# Side-chain changes in an antibody against a Clostridium DUF4363 protein

The starting design was an antibody Fv set against a largely helical surface of a DUF4363 family protein from Clostridium.

Target sequence: MTLGILYLVLIFIFFYYGKKNYLQKAKRINKNLEEFNLDILKTYNSLNLNNQSRLLNGLTDIESYYFNSIMDNSFPYSQNINKVQTYMFHLEEIMKKLKILKRKQIKEDSLNNKLSY

Starting design: VH: QVQLVQSGGEVKKPGASVKVSCKASGYTFKPSDYSWVRQAPGQGLEWMGWILAYDGVTKYAQKVQGRVSMTIDTHTSTANMELRSLRSDDTAVYYCAKLSSDDDDSGGGYAMGVWGQGTTVTVSS VL: DVVMTQSPLSLPVTLGQPASISCRSSQSLSSEFGDLFLSWFQQRPGQSPRRLIYKVSDRASGVPDRFSGSGSGTDFTLKISRVEAEDVGVYYCMQSKKGPYTFGGGTKVEIK

Here is the predicted structure of the unmutated complex.
């Protein structure tokens, strides 16, 4: 009887610890994804309206899906670590396009300041 | 080198459903996204939709919207397409293809670098 | 939807002679980010499609150098410098810039 109770307690501790470890990994991944998605949103919002339009016209269909989900605060976060790599390609392409436009806007703003004087 | 092997051909009656499977074989480190394309006898290629491995989200061609379901099992590297409420004009060869991937062996190409052998679906009364 | 228009629909060619297939998109496939989402596929009789060209002009692995692609904007061309017997089949262009992904109607190449 006491040995049977000990086995049940050990089984319970094993599953509790395993579940706790998995949930912490998932929390870390979702935090990293959220920070990356916030960086996308921040960079987009720093563009003027013309450059925002240029981004939207230059996104692929899949990039548009994920970008719109970031804008709508409906991004489909996943606790499945193995799936993250599949999607990171699309987010990285969005950020690359954003950085290109941001660099162009800084150059445009510099030129416009010269002409205003 | 990655190959896509599809399930065998089927004969169906109008109103039935068909499920076509597409299994990736060969060496791959990450899940792939998939497109499905069909070809009616003597006709050209018609895109049916794509499915994304990340969250299982799909986009379907308007002609099949409401009748088609696509899934991916990333654990078994198998994509599935089900077409319901079959009609005679659904008679076609159905292909799966990898939608896009950095693991394309032709170096960074997108848009269906790897195709399955095709699955013939015949809908007749 | 982006409409892809191929010409000719049928292309009889003498062995050893060049062949040229045109593809026109209803919208520009150009991108200021360098994206090139126009591909060419070959479908031999009784076979599944095979990618020949991606990114307008890049040959897929194992594709002979007699195949070349060119074009920009809305106008694209596939060329076969010297047609061989194994080149018989139907050729399709496809855009993958925006869903739904769309194919041209096909060009049947045959030996006359």

Numbering runs sequentially along each chain. A model's assessment of a predicted interface underlies every effect, so structures and outcomes are computed, not measured.

In CDR-H2, heavy-chain Trp50 and Leu52 rested on target Ile62, heavy-chain Tyr54 lay among target Tyr66, Pro76, Lys83 and Tyr87, and heavy-chain Lys59 formed a salt bridge with target Asp61. In CDR-L1, light-chain Phe33 nestled against target Gly58, Lys97, Ile100 and Leu101, while light-chain Glu32 paired with target Arg54 and Lys104. Each step modified the best design so far, called the reference.

## Step 1: heavy-chain Ala53 to Pro, light-chain Tyr101 to Gln

Changing heavy-chain Ala53 to Pro and light-chain Tyr101 to Gln left predicted binding essentially unchanged. Both sites were peripheral: the proline grazed target Thr86 instead of Lys83, and the glutamine gave up a faint contact with target Ile62. The starting design remained the reference.

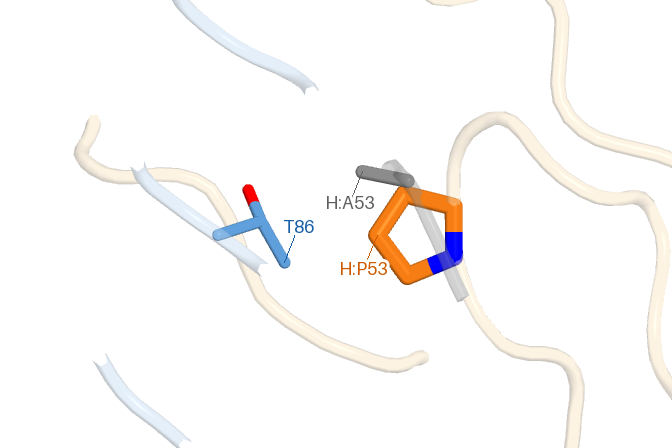
Heavy-chain Ala53 to Pro near target Thr86, with the old side chain gray, the new one orange and target residues blue. Dashes in these pictures mark polar contacts in a single prediction; the discussion ignores those that don't recur across predictions.

## Step 2: heavy-chain Tyr54 to Thr and Asp55 to Pro

Heavy-chain Tyr54 to Thr with Asp55 to Pro had a neutral predicted effect and was not kept. Threonine retained only target Lys83 and Tyr87 from the ring's broad footprint, and proline replaced a hydrogen bond to target Tyr65 with packing. The tyrosine's many contacts were apparently dispensable here.

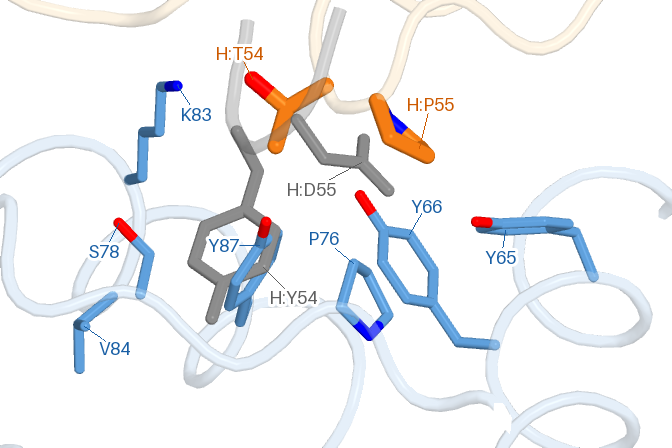
Heavy-chain Tyr54 to Thr and Asp55 to Pro, with target Tyr65, Pro76, Lys83 and Tyr87.

## Step 3: light-chain Glu32 to Asp and Phe37 to Tyr

Light-chain Glu32 to Asp and Phe37 to Tyr together were predicted to boost binding, giving a new reference. The shorter acid kept the salt bridge to target Arg54 but lost that to Lys104. Tyrosine still packed on target Thr60, and its hydroxyl added hydrogen bonds to target Lys97 and the Gly58 backbone. These may have outweighed the loss of light-chain Asp35's salt bridge to target Lys97, though neither change was tested alone.

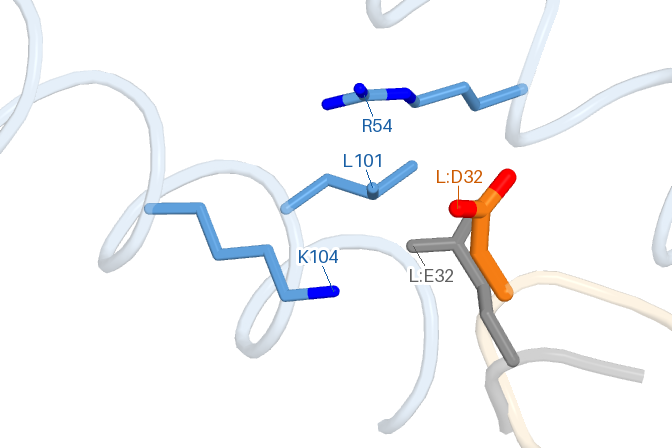
Light-chain Glu32 to Asp, with target Arg54, Leu101 and Lys104.

## Step 4: light-chain Lys97 to Met and Lys98 to Asn

Predicted affinity was higher with light-chain Lys97 to Met and Lys98 to Asn, and both were carried forward. These CDR-L3 lysines had only skimmed the target around Asp61. Methionine remained marginal, but asparagine hydrogen-bonded to that residue's backbone. Neutral side chains may suit this edge, despite the nearby acid.

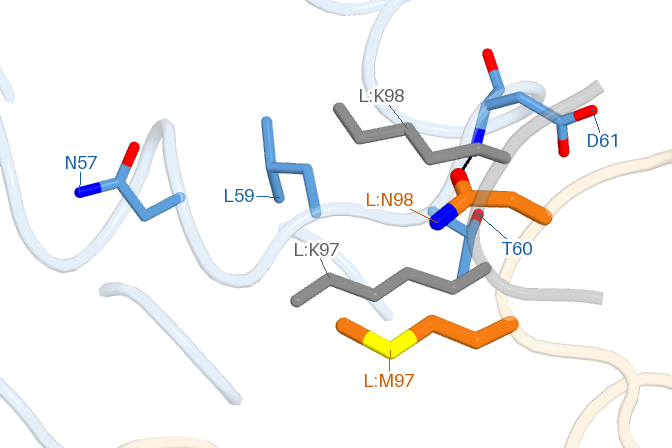
Light-chain Lys97 to Met and Lys98 to Asn, with target Asn57, Leu59, Thr60 and Asp61.

## Step 5: heavy-chain Tyr54 to Ile and Gly108 to Ser

Heavy-chain Tyr54 to Ile plus Gly108 to Ser made no real difference to predicted binding, so the reference stood. Isoleucine lost the hydrogen bond to the target's Pro76 backbone but covered much of the same patch, including Lys83 and Tyr87. Heavy-chain position 108 had no lasting target contact in either form.

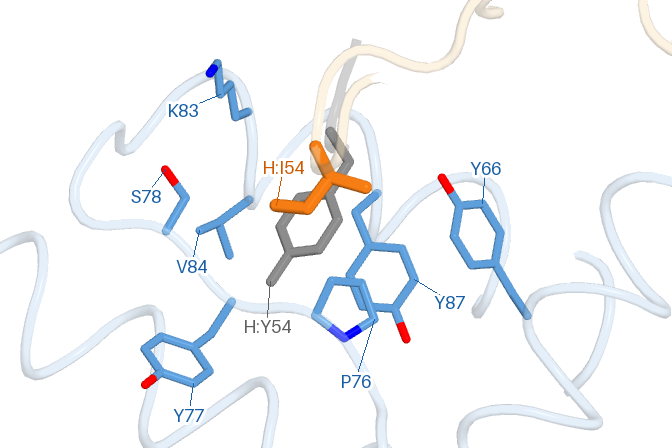
Heavy-chain Tyr54 to Ile, with target Tyr66, Pro76, Lys83, Val84 and Tyr87.

## Step 6: heavy-chain Tyr54 to Ile and Leu99 to His, light-chain Met97 to Leu

Combining heavy-chain Tyr54 to Ile and Leu99 to His with light-chain Met97 to Leu improved predicted binding, and this became the reference. Isoleucine packed on target Tyr66, Pro76, Lys83 and Tyr87, while histidine, like its predecessor, only brushed target Ile62. The light-chain leucine settled onto target Thr60, which methionine had merely grazed. Hydrogen bonds also appeared from heavy-chain Trp50 to target Asp61 and from light-chain Tyr37 to target Glu63. A snugger fit around Thr60 is a plausible cause, but no single change can be credited.

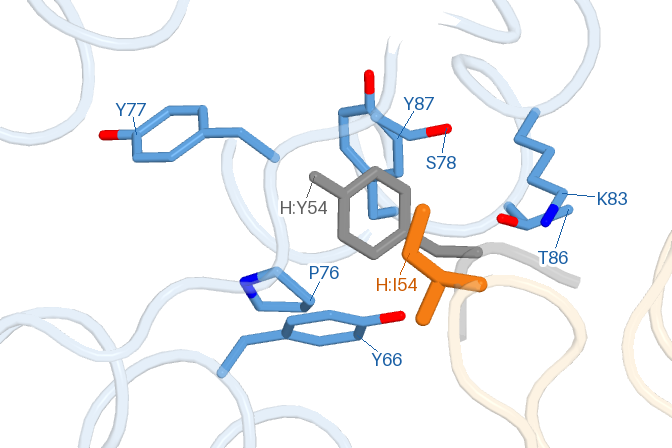
Heavy-chain Tyr54 to Ile, with target Tyr66, Pro76, Lys83, Thr86 and Tyr87.

## Step 7: heavy-chain Ile54 to Tyr, light-chain Phe33 to Lys

The predicted effect of heavy-chain Ile54 to Tyr with light-chain Phe33 to Lys was strongly negative, and both were discarded. The complex could not be modelled reliably. Tyrosine had been accommodated earlier, so suspicion falls on the lysine, which replaced a ring lying against target Leu55, Ile100 and Leu101 with a positive charge near target Lys97.

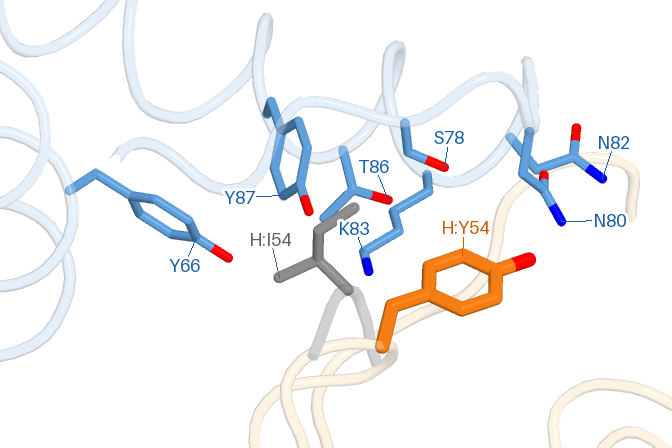
Heavy-chain Ile54 to Tyr, with target Tyr66, Lys83, Thr86 and Tyr87.

## Step 8: heavy-chain Ser32 to Gln, light-chain Ser31 to Asp

Heavy-chain Ser32 to Gln and light-chain Ser31 to Asp were predicted to diminish binding sharply and were dropped. No dependable binding arrangement emerged. The heavy-chain serine had just grazed target Thr86 and the light-chain one had no consistent partner, so contacts do not explain the result.

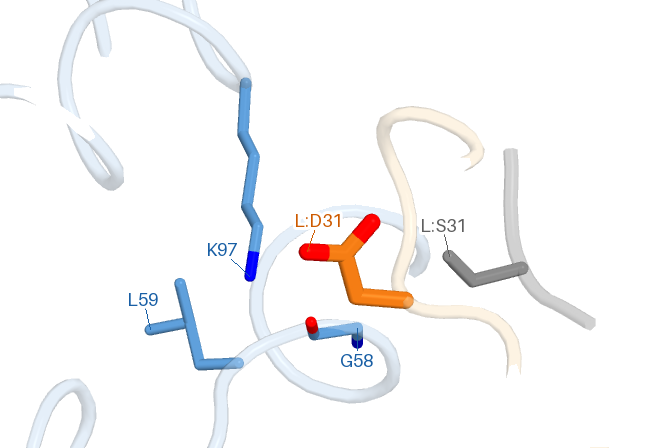
Light-chain Ser31 to Asp, overlaid on the earlier design's pose, with target Gly58, Leu59 and Lys97.

## Step 9: heavy-chain Lys59 to Tyr and Tyr110 to Asp

With heavy-chain Lys59 to Tyr and Tyr110 to Asp, predicted affinity was far lower, and the reference held. The antibody's placement was again uncertain. The changes removed the charge that paired with target Asp61 and the ring that packed on target Phe89, and either loss could have mattered.

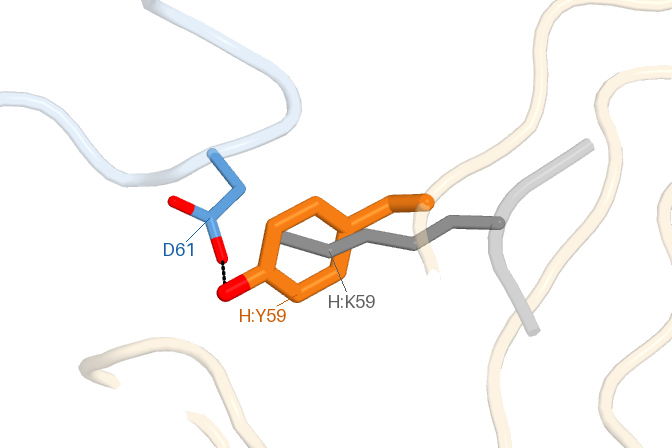
Heavy-chain Lys59 to Tyr, with target Asp61.

## Step 10: heavy-chain Phe29 to Ser and Ile54 to Tyr

Heavy-chain Phe29 to Ser with Ile54 to Tyr reduced predicted binding and was set aside. Tyrosine regained its hydrogen bond to the target's Pro76 backbone but lacked isoleucine's packing on Tyr66. Heavy-chain position 29 never steadily met the target, although losing its ring might have unsettled CDR-H1.

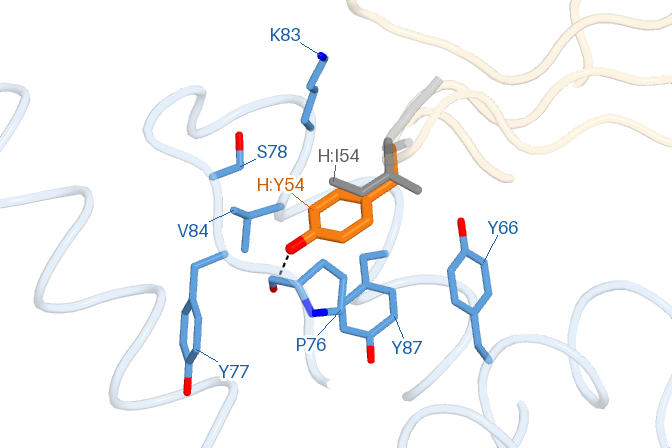
Heavy-chain Ile54 to Tyr, with target Tyr66, Pro76, Ser78, Lys83 and Tyr87.

## Step 11: heavy-chain Pro31 to Ser, light-chain Phe33 to Trp

Predicted binding was greatly reduced by heavy-chain Pro31 to Ser and light-chain Phe33 to Trp, so neither was kept. Both residues retained their packing partners and added hydrogen bonds, to target Thr86 and the target's Lys97 backbone respectively. Light-chain Tyr37 lost its bond to target Glu63. Extra bulk or a looser heavy-chain loop may be responsible, but the contacts hardly account for so large a drop.

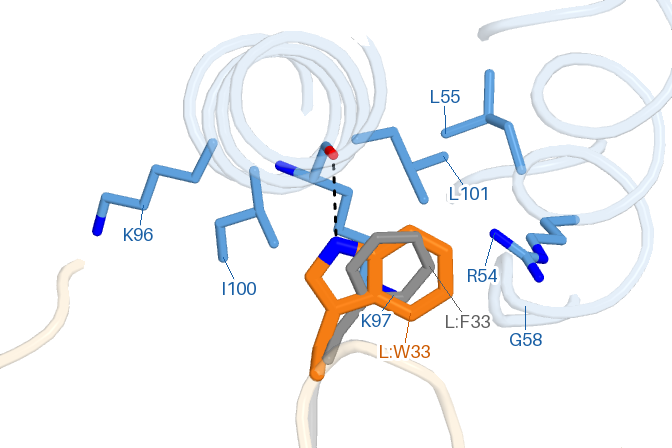
Light-chain Phe33 to Trp, with target Leu55, Gly58, Lys97, Ile100 and Leu101.

## Step 12: light-chain Asp32 to Trp and Leu97 to Thr

Light-chain Asp32 to Trp and Leu97 to Thr had a negative predicted effect and were not adopted. In the reference, the aspartate packed on target Arg54 and had a salt bridge to Lys104. Tryptophan spread onto target Ile100 and Leu101 but could not pair charges. Threonine exchanged packing on target Thr60 for a backbone hydrogen bond with Asp61. The new contacts seemingly did not repay the old.

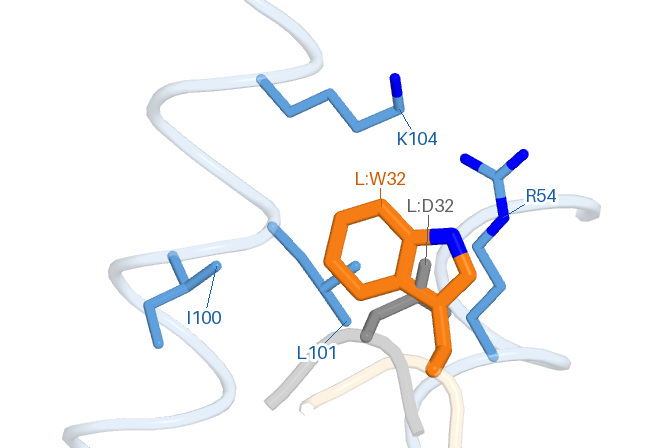
Light-chain Asp32 to Trp, with target Arg54, Ile100, Leu101 and Lys104.

## Step 13: heavy-chain Lys30 to Ser and Lys59 to His, light-chain Asp32 to Tyr

Heavy-chain Lys30 to Ser and Lys59 to His, with light-chain Asp32 to Tyr, gave much lower predicted affinity, leaving the reference in place. Serine traded a hydrogen bond to target Gln85 for packing on Asn82. Histidine lost the salt bridge to target Asp61, and tyrosine offered target Lys104 only a hydrogen bond. Losing charge pairing on both chains probably contributed.

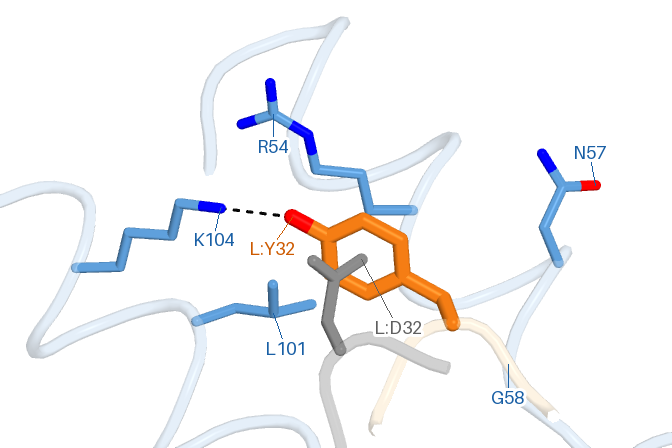
Light-chain Asp32 to Tyr, with target Arg54, Leu101 and Lys104.

## Step 14: heavy-chain Asp55 to Asn, Asp105 to Gln and Ser106 to Asp

Predicted binding was about the same after heavy-chain Asp55 to Asn, Asp105 to Gln and Ser106 to Asp, which were not retained. Asparagine preserved the hydrogen bond to target Tyr65 and packing on Pro76, suggesting that charge was unnecessary there. The CDR-H3 changes lost only glancing contacts with target Gln85 and Phe89.

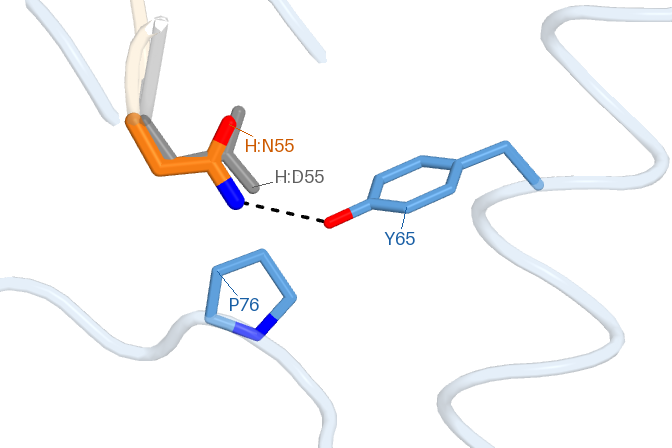
Heavy-chain Asp55 to Asn, with target Tyr65 and Pro76.

## Step 15: heavy-chain Asp55 to Glu, light-chain Asp32 to Glu and Tyr101 to His

Heavy-chain Asp55 to Glu with light-chain Asp32 to Glu and Tyr101 to His was predicted to diminish binding severely and was discarded. The longer heavy-chain acid lost target Tyr65 and Pro76, and neighboring heavy-chain Ile54 came off target Lys83. The light-chain glutamate formed salt bridges with target Arg54 and Lys104, and histidine stayed peripheral. Disruption of CDR-H2 therefore seems the likeliest explanation.

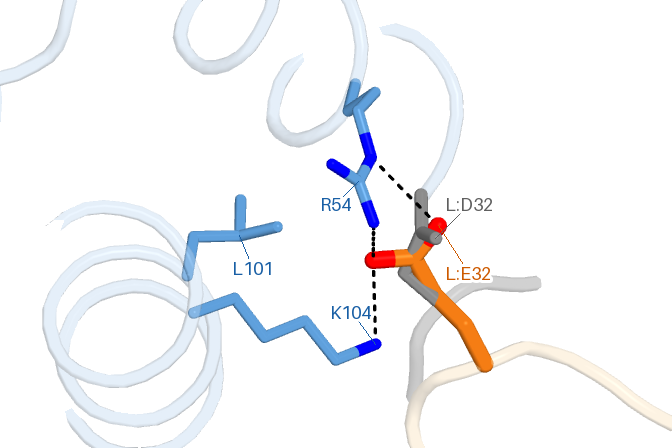
Light-chain Asp32 to Glu, with target Arg54, Leu101 and Lys104.

## The final design and what the target favors

The step 6 design was the best overall, with a confidently modelled interface and far higher predicted affinity than the start. It carried heavy-chain Tyr54 to Ile and Leu99 to His, plus light-chain Glu32 to Asp, Phe37 to Tyr, Lys97 to Leu and Lys98 to Asn.

Final design: VH: QVQLVQSGGEVKKPGASVKVSCKASGYTFKPSDYSWVRQAPGQGLEWMGWILAIDGVTKYAQKVQGRVSMTIDTHTSTANMELRSLRSDDTAVYYCAKHSSDDDDSGGGYAMGVWGQGTTVTVSS VL: DVVMTQSPLSLPVTLGQPASISCRSSQSLSSDFGDLYLSWFQQRPGQSPRRLIYKVSDRASGVPDRFSGSGSGTDFTLKISRVEAEDVGVYYCMQSLNGPYTFGGGTKVEIK

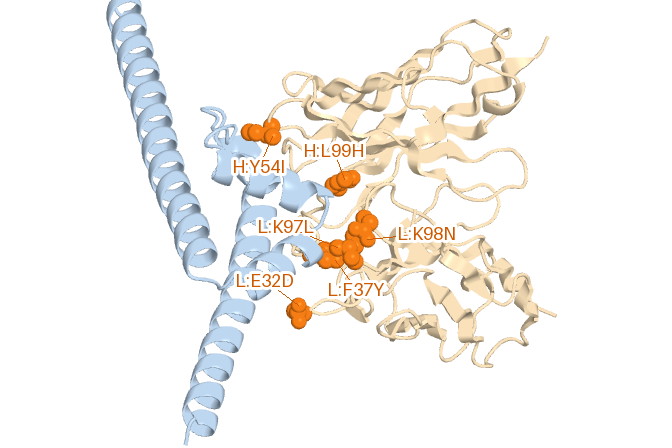
The final complex, with the target pale blue, the binder pale orange and side chains differing from the start as orange spheres.

Because changes came in groups, these preferences are inferences. On the light chain, the predictions favor aspartate at 32 facing target Arg54 and Lys104, and phenylalanine at 33 against target Leu55, Ile100 and Leu101. They also favor tyrosine at 37 and leucine at 97 around target Thr60, with neutral asparagine at 98.

On the heavy chain, they favor keeping Trp50 and Leu52 over target Ile62, Lys59 opposite target Asp61 and Tyr110 on target Phe89. Compact, nonpolar isoleucine suits position 54, with a short residue at 55 beside target Tyr65 and Pro76.

The predictions argue against aromatics at light-chain 32, lysine or tryptophan at light-chain 33, glutamate at heavy-chain 55 and removing the charge at heavy-chain 59. Extra hydrogen bonds alone did not ensure better predicted binding, and even residues with little target contact were not always safe to change.